Mutating a nanobody against a Microviridae nonstructural protein

The starting design is a 121-residue nanobody that sits with all three binding loops, CDR1 to CDR3, against a nonstructural protein from an unclassified member of the Microviridae. All structures and outcomes here are computed, and no affinity has been measured.

Target sequence: MMMQIFAVRDSAVEGFMQPFFSFSRAAAVRSLTEAVNDPKHEFFKHASYYALYHLGAFDDANGTIIPLQSGLPEPIISCSDLLNKA

Starting nanobody: QVQLQESGGGLVQAGGSLRLSCAASGRSVDNFNMGWFRQAPGKEREFVAAIMGGVGSTNYADSVKGRFTISRDNAKNTVYLQMNSLKPEDTAVYYCAAKDIFSRTSTYDYWGQGTQVTVSS

The two are predicted to dock like this:
């Protein structure tokens, strides 16, 4: 099964947070939107620092990590663009 | 705002079954790596089972594999632990725990208050 790999980048520290798996870009954005619109969450408080990236895929049939064609993380959306969508 | 409440514990005879529930509030359970832990008297808290945020991959302690099943119901925002073929050694307080998939830490951040499971011989 192909699982997609995502991570949030924190521009304040110029680094990526811990990656997570999701079935699709849409599912990852939905989960992120809930965090962004939680008033106690860091993503709500500092939304402009955080953006979601697609890193590649994992094939659990053979344990293979599949990088993106470019070899670089692909930006998907800034957390600031998700405010008030919950 | 994330809160966890366990239920379903009780007294059961060896070989019996119980289903524990962990109801979450504040955010969808699939935003968290959810886990069950247990602590018997005089022992350290130990891992039992986990269901990962997002795709929902599961993992179990060796001592419960084949007997316990963790599951998630997103519509009820609840995680379950189905415990079958219970043994006296399963007697413990069972805790639900959650780690935000967007957290910087490697540890579980939210914990319930626990529910007692007692398995009589």
């Amino acid at each position: 099964m192909m699982m997609q790999i995502f991570a949030v980048r924190d521009s304040a520290v110029e680094g990526f947070m811990q990656p997570f798996f999701s079935f699709s870009r849409a599912a990852a954005v939905r989960s992120l939107t809930e965090a962004v619109n939680d008033p106690k969450h860091e993503f709500f408080k500092h939304a402009s620092y955080y953006a979601l990236y697609h890193l590649g895929a994992f094939d659990d049939a053979n344990g293979t990590i599949i990088p993106l064609q470019s070899g670089l993380p692909e930006p998907i959306i800034s957390c600031s663009d998700l405010l008030n969508k919950a | 705002q994330v809160q966890l409440q366990e239920s379903g514990g009780g007294l059961v005879q060896a070989g019996g079954s119980l289903r524990l529930s962990c109801a979450a509030s504040g955010r969808s359970v699939d935003n968290f790596n959810m886990g069950w832990f247990r602590q018997a008297p005089g022992k350290e808290r130990e891992f039992v089972a986990a269901i990962m945020g997002g795709v929902g991959s599961t993992n179990y302690a060796d001592s419960v594999k084949g007997r316990f099943t963790i599951s998630r119901d997103n519509a009820k925002n609840t995680v379950y632990l189905q415990m079958n073929s219970l043994k006296p050694e399963d007697t413990a307080v069972y805790y639900c725990a959650a780690k935000d998939i967007f957290s910087r830490t490697s540890t579980y951040d939210y914990w319930g208050q626990g529910t007692q499971v007692t398995v009589s011989s």

Numbering runs sequentially along each chain, not by an antibody scheme. In the binder's CDR1, R27, S28 and N31 lie against a target helix carrying S31, E34 and A35. V55 in CDR2 rests on target M3, F21, S22 and F23. In CDR3, F102 nestles between helix and strand residues, I101 leans on target F20, D100 hydrogen-bonds to target H41, and R104 forms salt bridges with target D10 and E42. Mutations always refer to the binder, and each candidate is compared with the baseline, the best design so far.

The first candidate combines R27Y, S28G, D100E and I101L. The original residues touch target A35 and D38, E34, H41 and F20, respectively. From what the model says, the set likely diminishes binding. Y27 adds a hydrogen bond to target D38, and E100 and L101 keep their partners, while G28 holds E34 through its backbone alone. Losing the serine's side-chain bond or the arginine's charge could matter, but the effects cannot be separated.

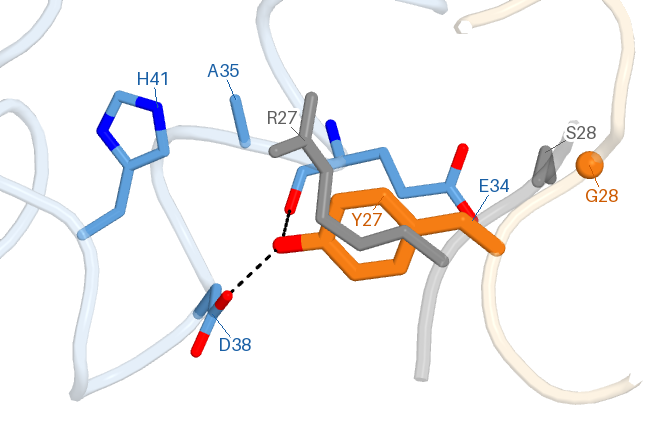
R27Y and S28G near target E34, A35 and D38, with old side chains gray, new ones orange and target residues blue. In every panel, a dashed line is a polar contact in that particular model; the discussion ignores those that don't recur across predictions.

R27F on its own puts a nonpolar ring in place of the arginine lying against target A35 and D38. The variant's predicted grip is far looser than before. The model cannot place it reliably. Target E34 and D38 are acidic, so this patch may prefer a positive charge, and phenylalanine lacks even the hydroxyl with which tyrosine reaches D38.

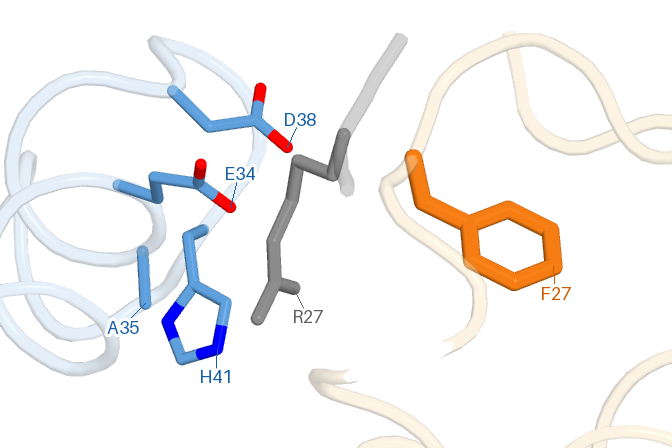
R27F beside target E34, A35, D38 and H41.

F102H changes the CDR3 ring surrounded by target V8, F20, S31, L32, A35 and F43. Compared with the baseline, it is predicted to reduce affinity sharply. No trustworthy binding position emerges. Histidine is smaller and more polar, and probably pays to shed water in a largely hydrophobic pocket.

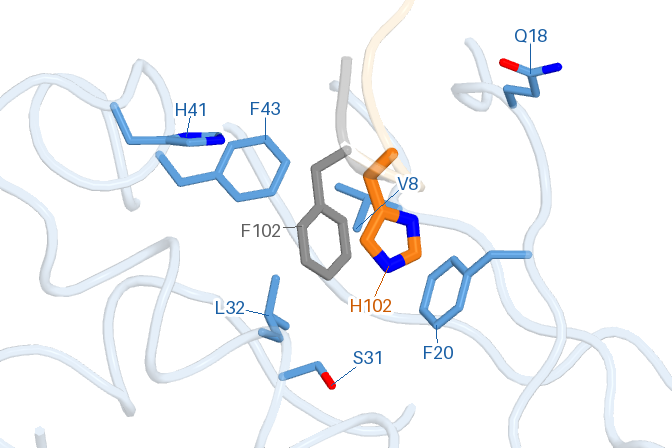
F102H, laid onto the earlier design's pose, among target V8, F20, L32 and F43.

G54E adds a side chain in CDR2, where glycine only brushes target F21. The predicted effect on binding is favorable. E54 lies against target S22 and F23, hydrogen-bonding to S22 and the F23 backbone. Filling this space apparently outweighs the loss of binder V55's contact with S22 and binder K99's bond to target Q18. G54E joins the baseline.

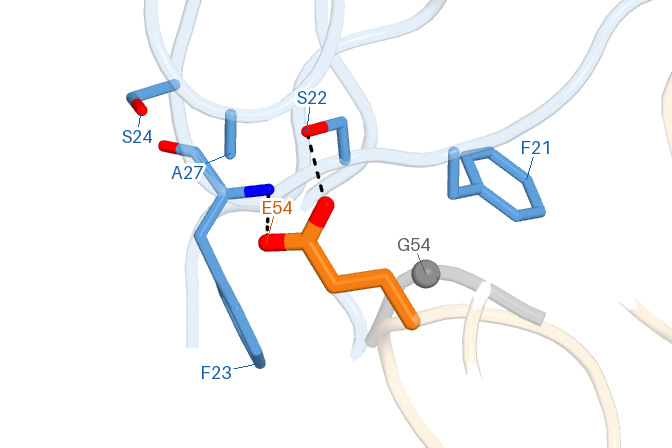
G54E beside target F21, S22 and F23.

S28T, E54G, K99A and S103G come together. S28 bonds to target E34, E54 holds S22 and F23, K99 has no steady partner, and S103 grazes M17 and Q18. According to the model, the combination likely diminishes binding. T28 keeps the E34 bonds, and new ones form from binder G103 and S106 to target Q18 and from binder Q1 to target D38. Removing the glutamate just found helpful is a plausible cause, though it is not isolated here.

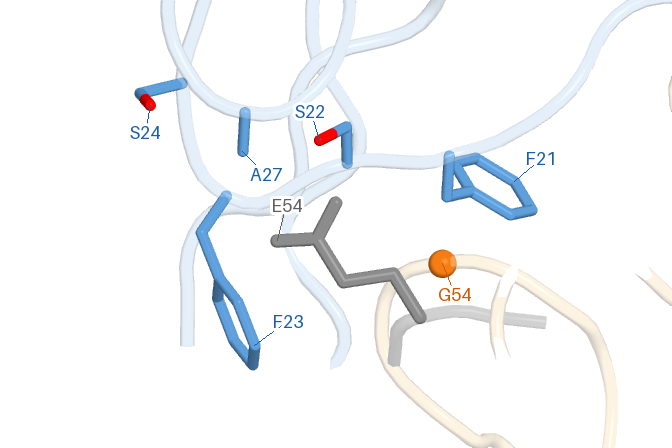
E54G beside target F21, S22 and F23.

S103D puts an acid in CDR3 where serine only skims target M17 and Q18. The variant's modelled grip is looser than before. D103 makes just glancing contact with target Q18 and H41, while binder Q1 gains a backbone bond to target D38. The contacts offer no clear explanation, although a charge without a partner may be costly.

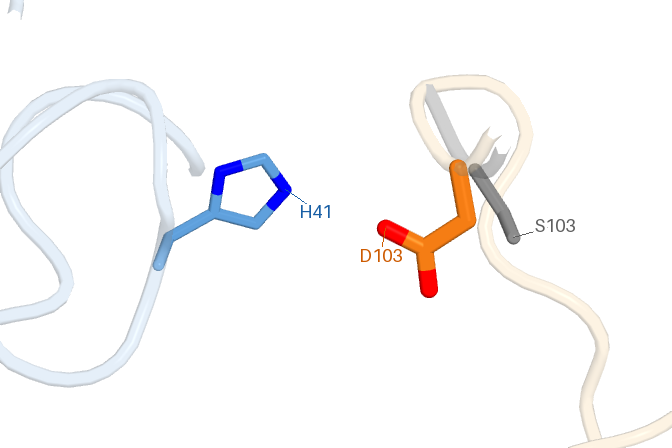
S103D near target H41.

Another candidate carries R27Y, N31I, D100N and F102L. In the baseline, R27 rests on target A35, N31 bonds to target S31, D100 bonds to H41, and F102 fills the hydrophobic pocket. This set is predicted to reduce affinity greatly. The complex has no dependable arrangement. Leucine may underfill the pocket and asparagine removes a charge, but no single mutation can be blamed.

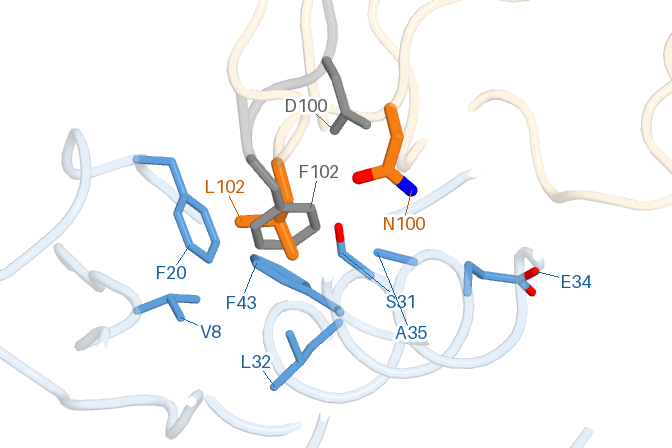
F102L and D100N with target V8, F20, L32, E34 and F43.

D100H replaces the aspartate that hydrogen-bonds to target H41. The computed effect on binding is strongly unfavorable. Here too the model finds no convincing placement. A compact carboxylate is a good acceptor for a histidine's hydrogen, and a bulkier, mostly neutral ring is probably a poor substitute.

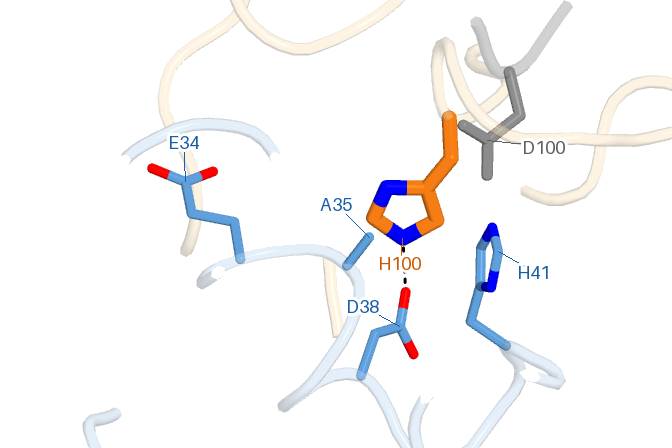
D100H near target E34, A35, D38 and H41.

T105H alters a CDR3 residue that just grazes target Q18. From what the model says, it likely has no real effect on binding. H105 finds no lasting partner, which suggests that this position lies outside the working interface. The baseline keeps its threonine.

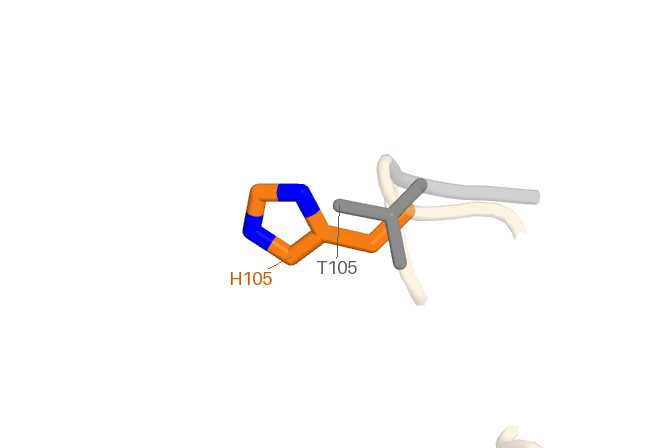
T105H, with no target residue close enough to be drawn.

R27F is now tried on the baseline containing E54, where the arginine rests on target A35. The predicted grip is far looser than before. Again the variant cannot be positioned with confidence, so the added CDR2 contacts apparently do not make up for replacing the arginine.

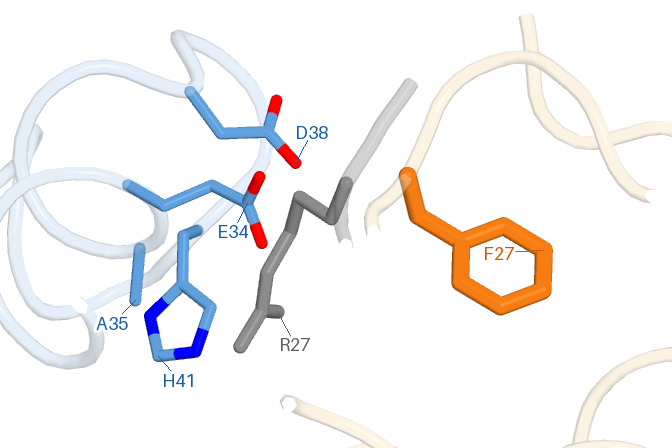
R27F with target E34, A35, D38 and H41.

The next candidate combines S28T, F32Y, E54L and T105S. S28 bonds to target E34, binder F32 has no steady contact, E54 holds target S22 and F23, and T105 brushes Q18. Against the baseline, the set is predicted to enhance affinity. T28 preserves the E34 bonds, Y32 and S105 make no stable contact, and L54 settles against target F20, S22 and S31. Elsewhere, binder Q1 gains a backbone bond to target D38 and V55 regains S22, while R104 loses E42 and Y50. Leucine's nonpolar packing is an appealing explanation, but the credit belongs to the group for now. All four mutations are carried forward.

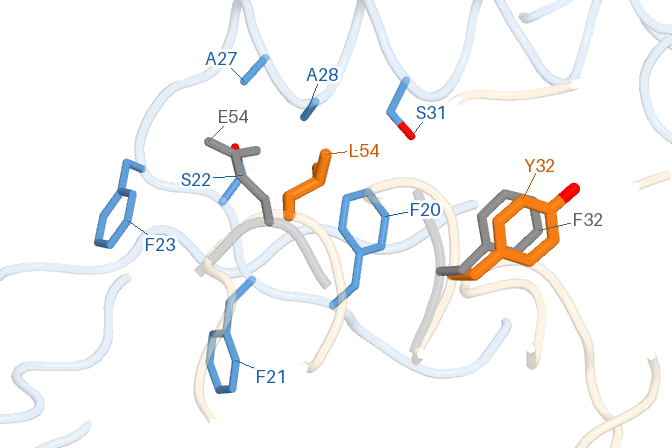
E54L and F32Y near target F20, S22, F23 and S31.

N31G removes the CDR1 side chain that lies against target S31 and hydrogen-bonds to it. The predicted effect on binding is strongly favorable. G31 scarcely touches that serine, so the contacts do not explain the gain. Glycine may relieve crowding against the helix or allow a more comfortable loop shape. Notice that a hydrogen bond need not be worth the side chain that makes it. N31G enters the baseline.

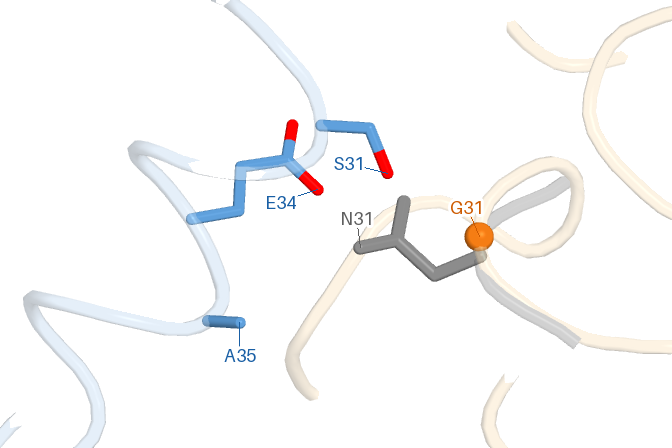
N31G facing target S31, E34 and A35.

R27M swaps the arginine, now lying along target E34 and A35, for a long but uncharged side chain. The model says it likely diminishes binding a great deal. M27 only skims E34, and the binder's framework residue Q1 loses its contacts with target D38 and K40. Length alone seems insufficient, which points to the arginine's charged, polar tip.

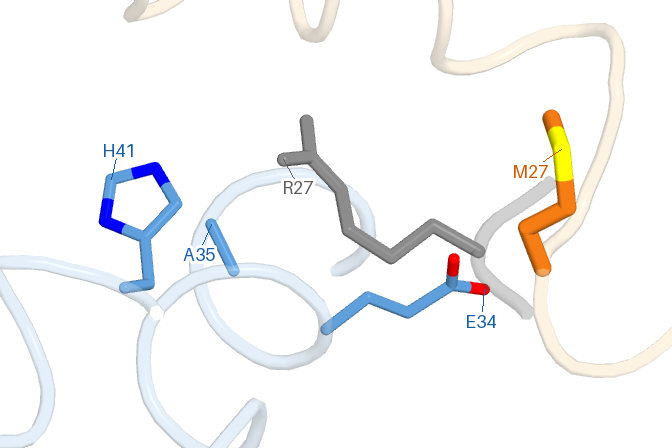
R27M beside target E34, A35 and H41.

R104Y replaces the CDR3 arginine that forms a salt bridge with target D10 and leans on M17. The modelled grip is about as tight as before. Y104 hydrogen-bonds to D10 and keeps the M17 contact, so a large side chain with a donor group may suffice here. The baseline retains R104.

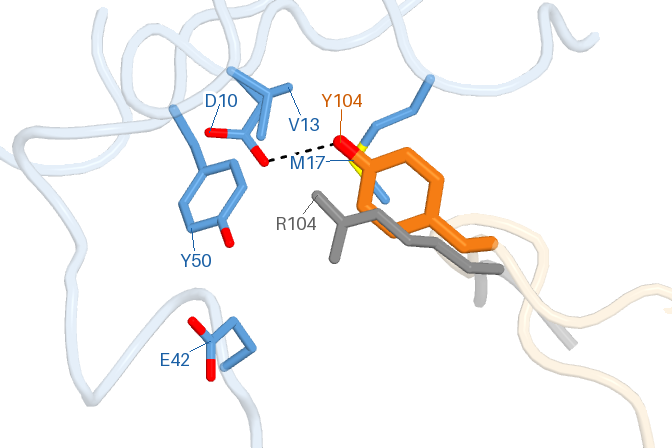
R104Y near target D10, M17, E42 and Y50.

D100G strips away the side chain bonded to target H41. Compared with the baseline, it is predicted to reduce affinity severely. G100 makes no steady contact. Together with D100H, this suggests that the aspartate's bond is important, though glycine might also loosen CDR3.

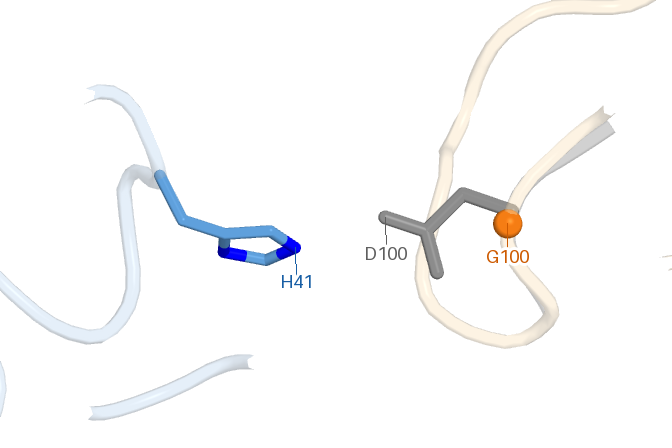
D100G near target H41.

L54E restores glutamate where leucine sits against target F20, S22 and S31. The computed effect on binding is unfavorable. E54 recovers its bonds to target S22 and the F23 backbone but gives up F20 and S31. This isolates position 54: leucine is preferred, probably because it covers nonpolar surface without pulling a charge out of water.

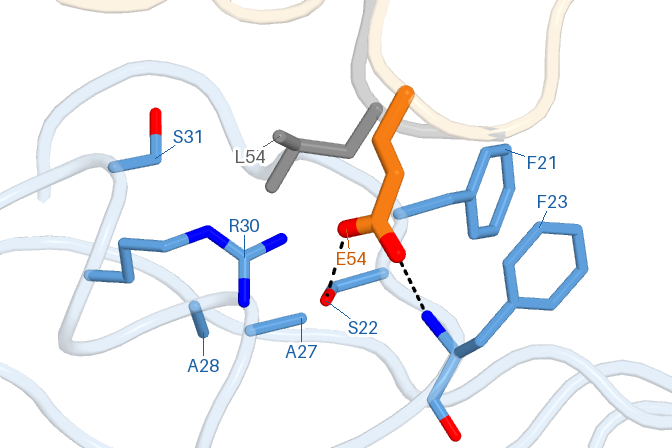
L54E among target F21, S22, F23 and S31.

D30S, G31S, L54G and K99A are made together. Binder D30 forms a salt bridge with target R30, G31 grazes target S31, L54 lies on F20, S22 and S31, and K99 brushes Q18. From what the model says, the set likely diminishes binding considerably. The salt bridge and the leucine's packing vanish, and A99 has no steady partner. The binder's new S31 bonds to target S31 and E34, and its S106 to Q18, evidently without compensating. The result fits the earlier preferences at binder positions 31 and 54, but cannot be pinned on either.

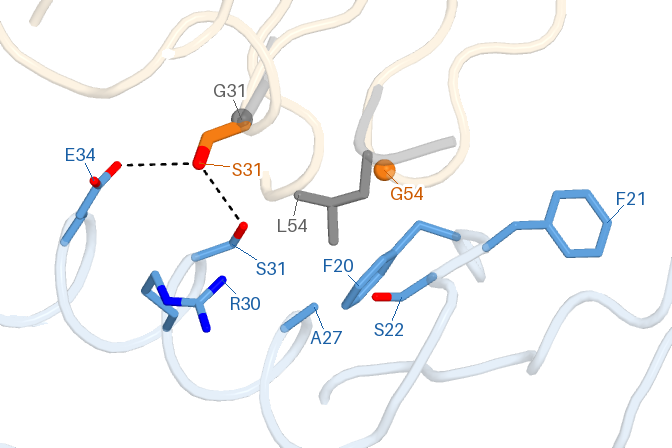
L54G and G31S near target F20, S22, R30, S31 and E34.

R27S puts a small polar residue where arginine lies along target E34 and A35. The variant's predicted grip is far looser than before. S27 hardly reaches E34, and binder L54 loses target S31, although R104 regains its bond to target Y50. Polarity without reach or charge appears inadequate.

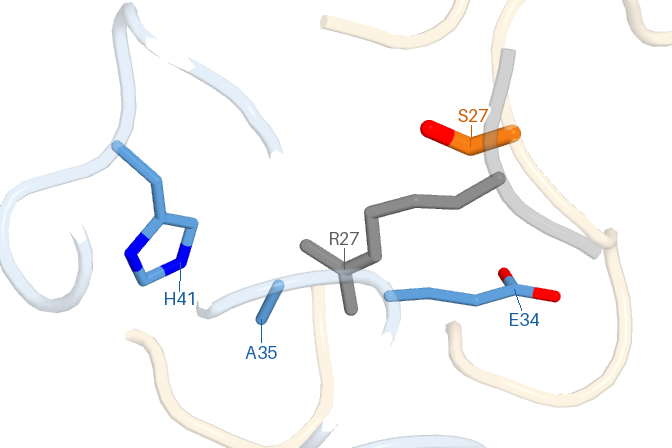
R27S beside target E34, A35 and H41.

The best design overall is the baseline established by N31G. It differs from the start by S28T, N31G, F32Y, G54L and T105S, has a confidently modelled interface, and is predicted to bind far better.

Final nanobody: QVQLQESGGGLVQAGGSLRLSCAASGRTVDGYNMGWFRQAPGKEREFVAAIMGLVGSTNYADSVKGRFTISRDNAKNTVYLQMNSLKPEDTAVYYCAAKDIFSRSSTYDYWGQGTQVTVSS

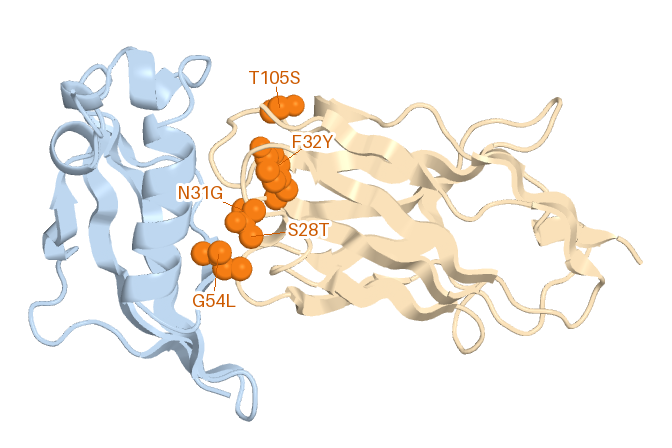
The whole final complex, with the target pale blue, the binder pale orange and side chains that differ from the start as orange spheres.

For this target, the predictions favor a hydrophobic center with well-placed polar groups around it. Binder position 102 suits phenylalanine, which fills the pocket lined by target V8, F20, L32 and F43. At 54, leucine beats glutamate, which beats glycine. I101 and V55 extend the packing over target F20 to F23, though neither is tested alone.

Around that center, the predictions favor arginine at binder position 27 beside the target's acidic patch, aspartate at 100 for target H41, and glycine at 31 against the helix. A hydroxyl side chain at 28 bonds to target E34, and aspartate at 30 pairs with target R30, though their separate worth is unknown. Position 104 accepts arginine or tyrosine facing target D10, and 105 appears tolerant. The changes to avoid are replacing R27 or D100, putting histidine at 102 or aspartate at 103, and trading good nonpolar packing for extra hydrogen bonds.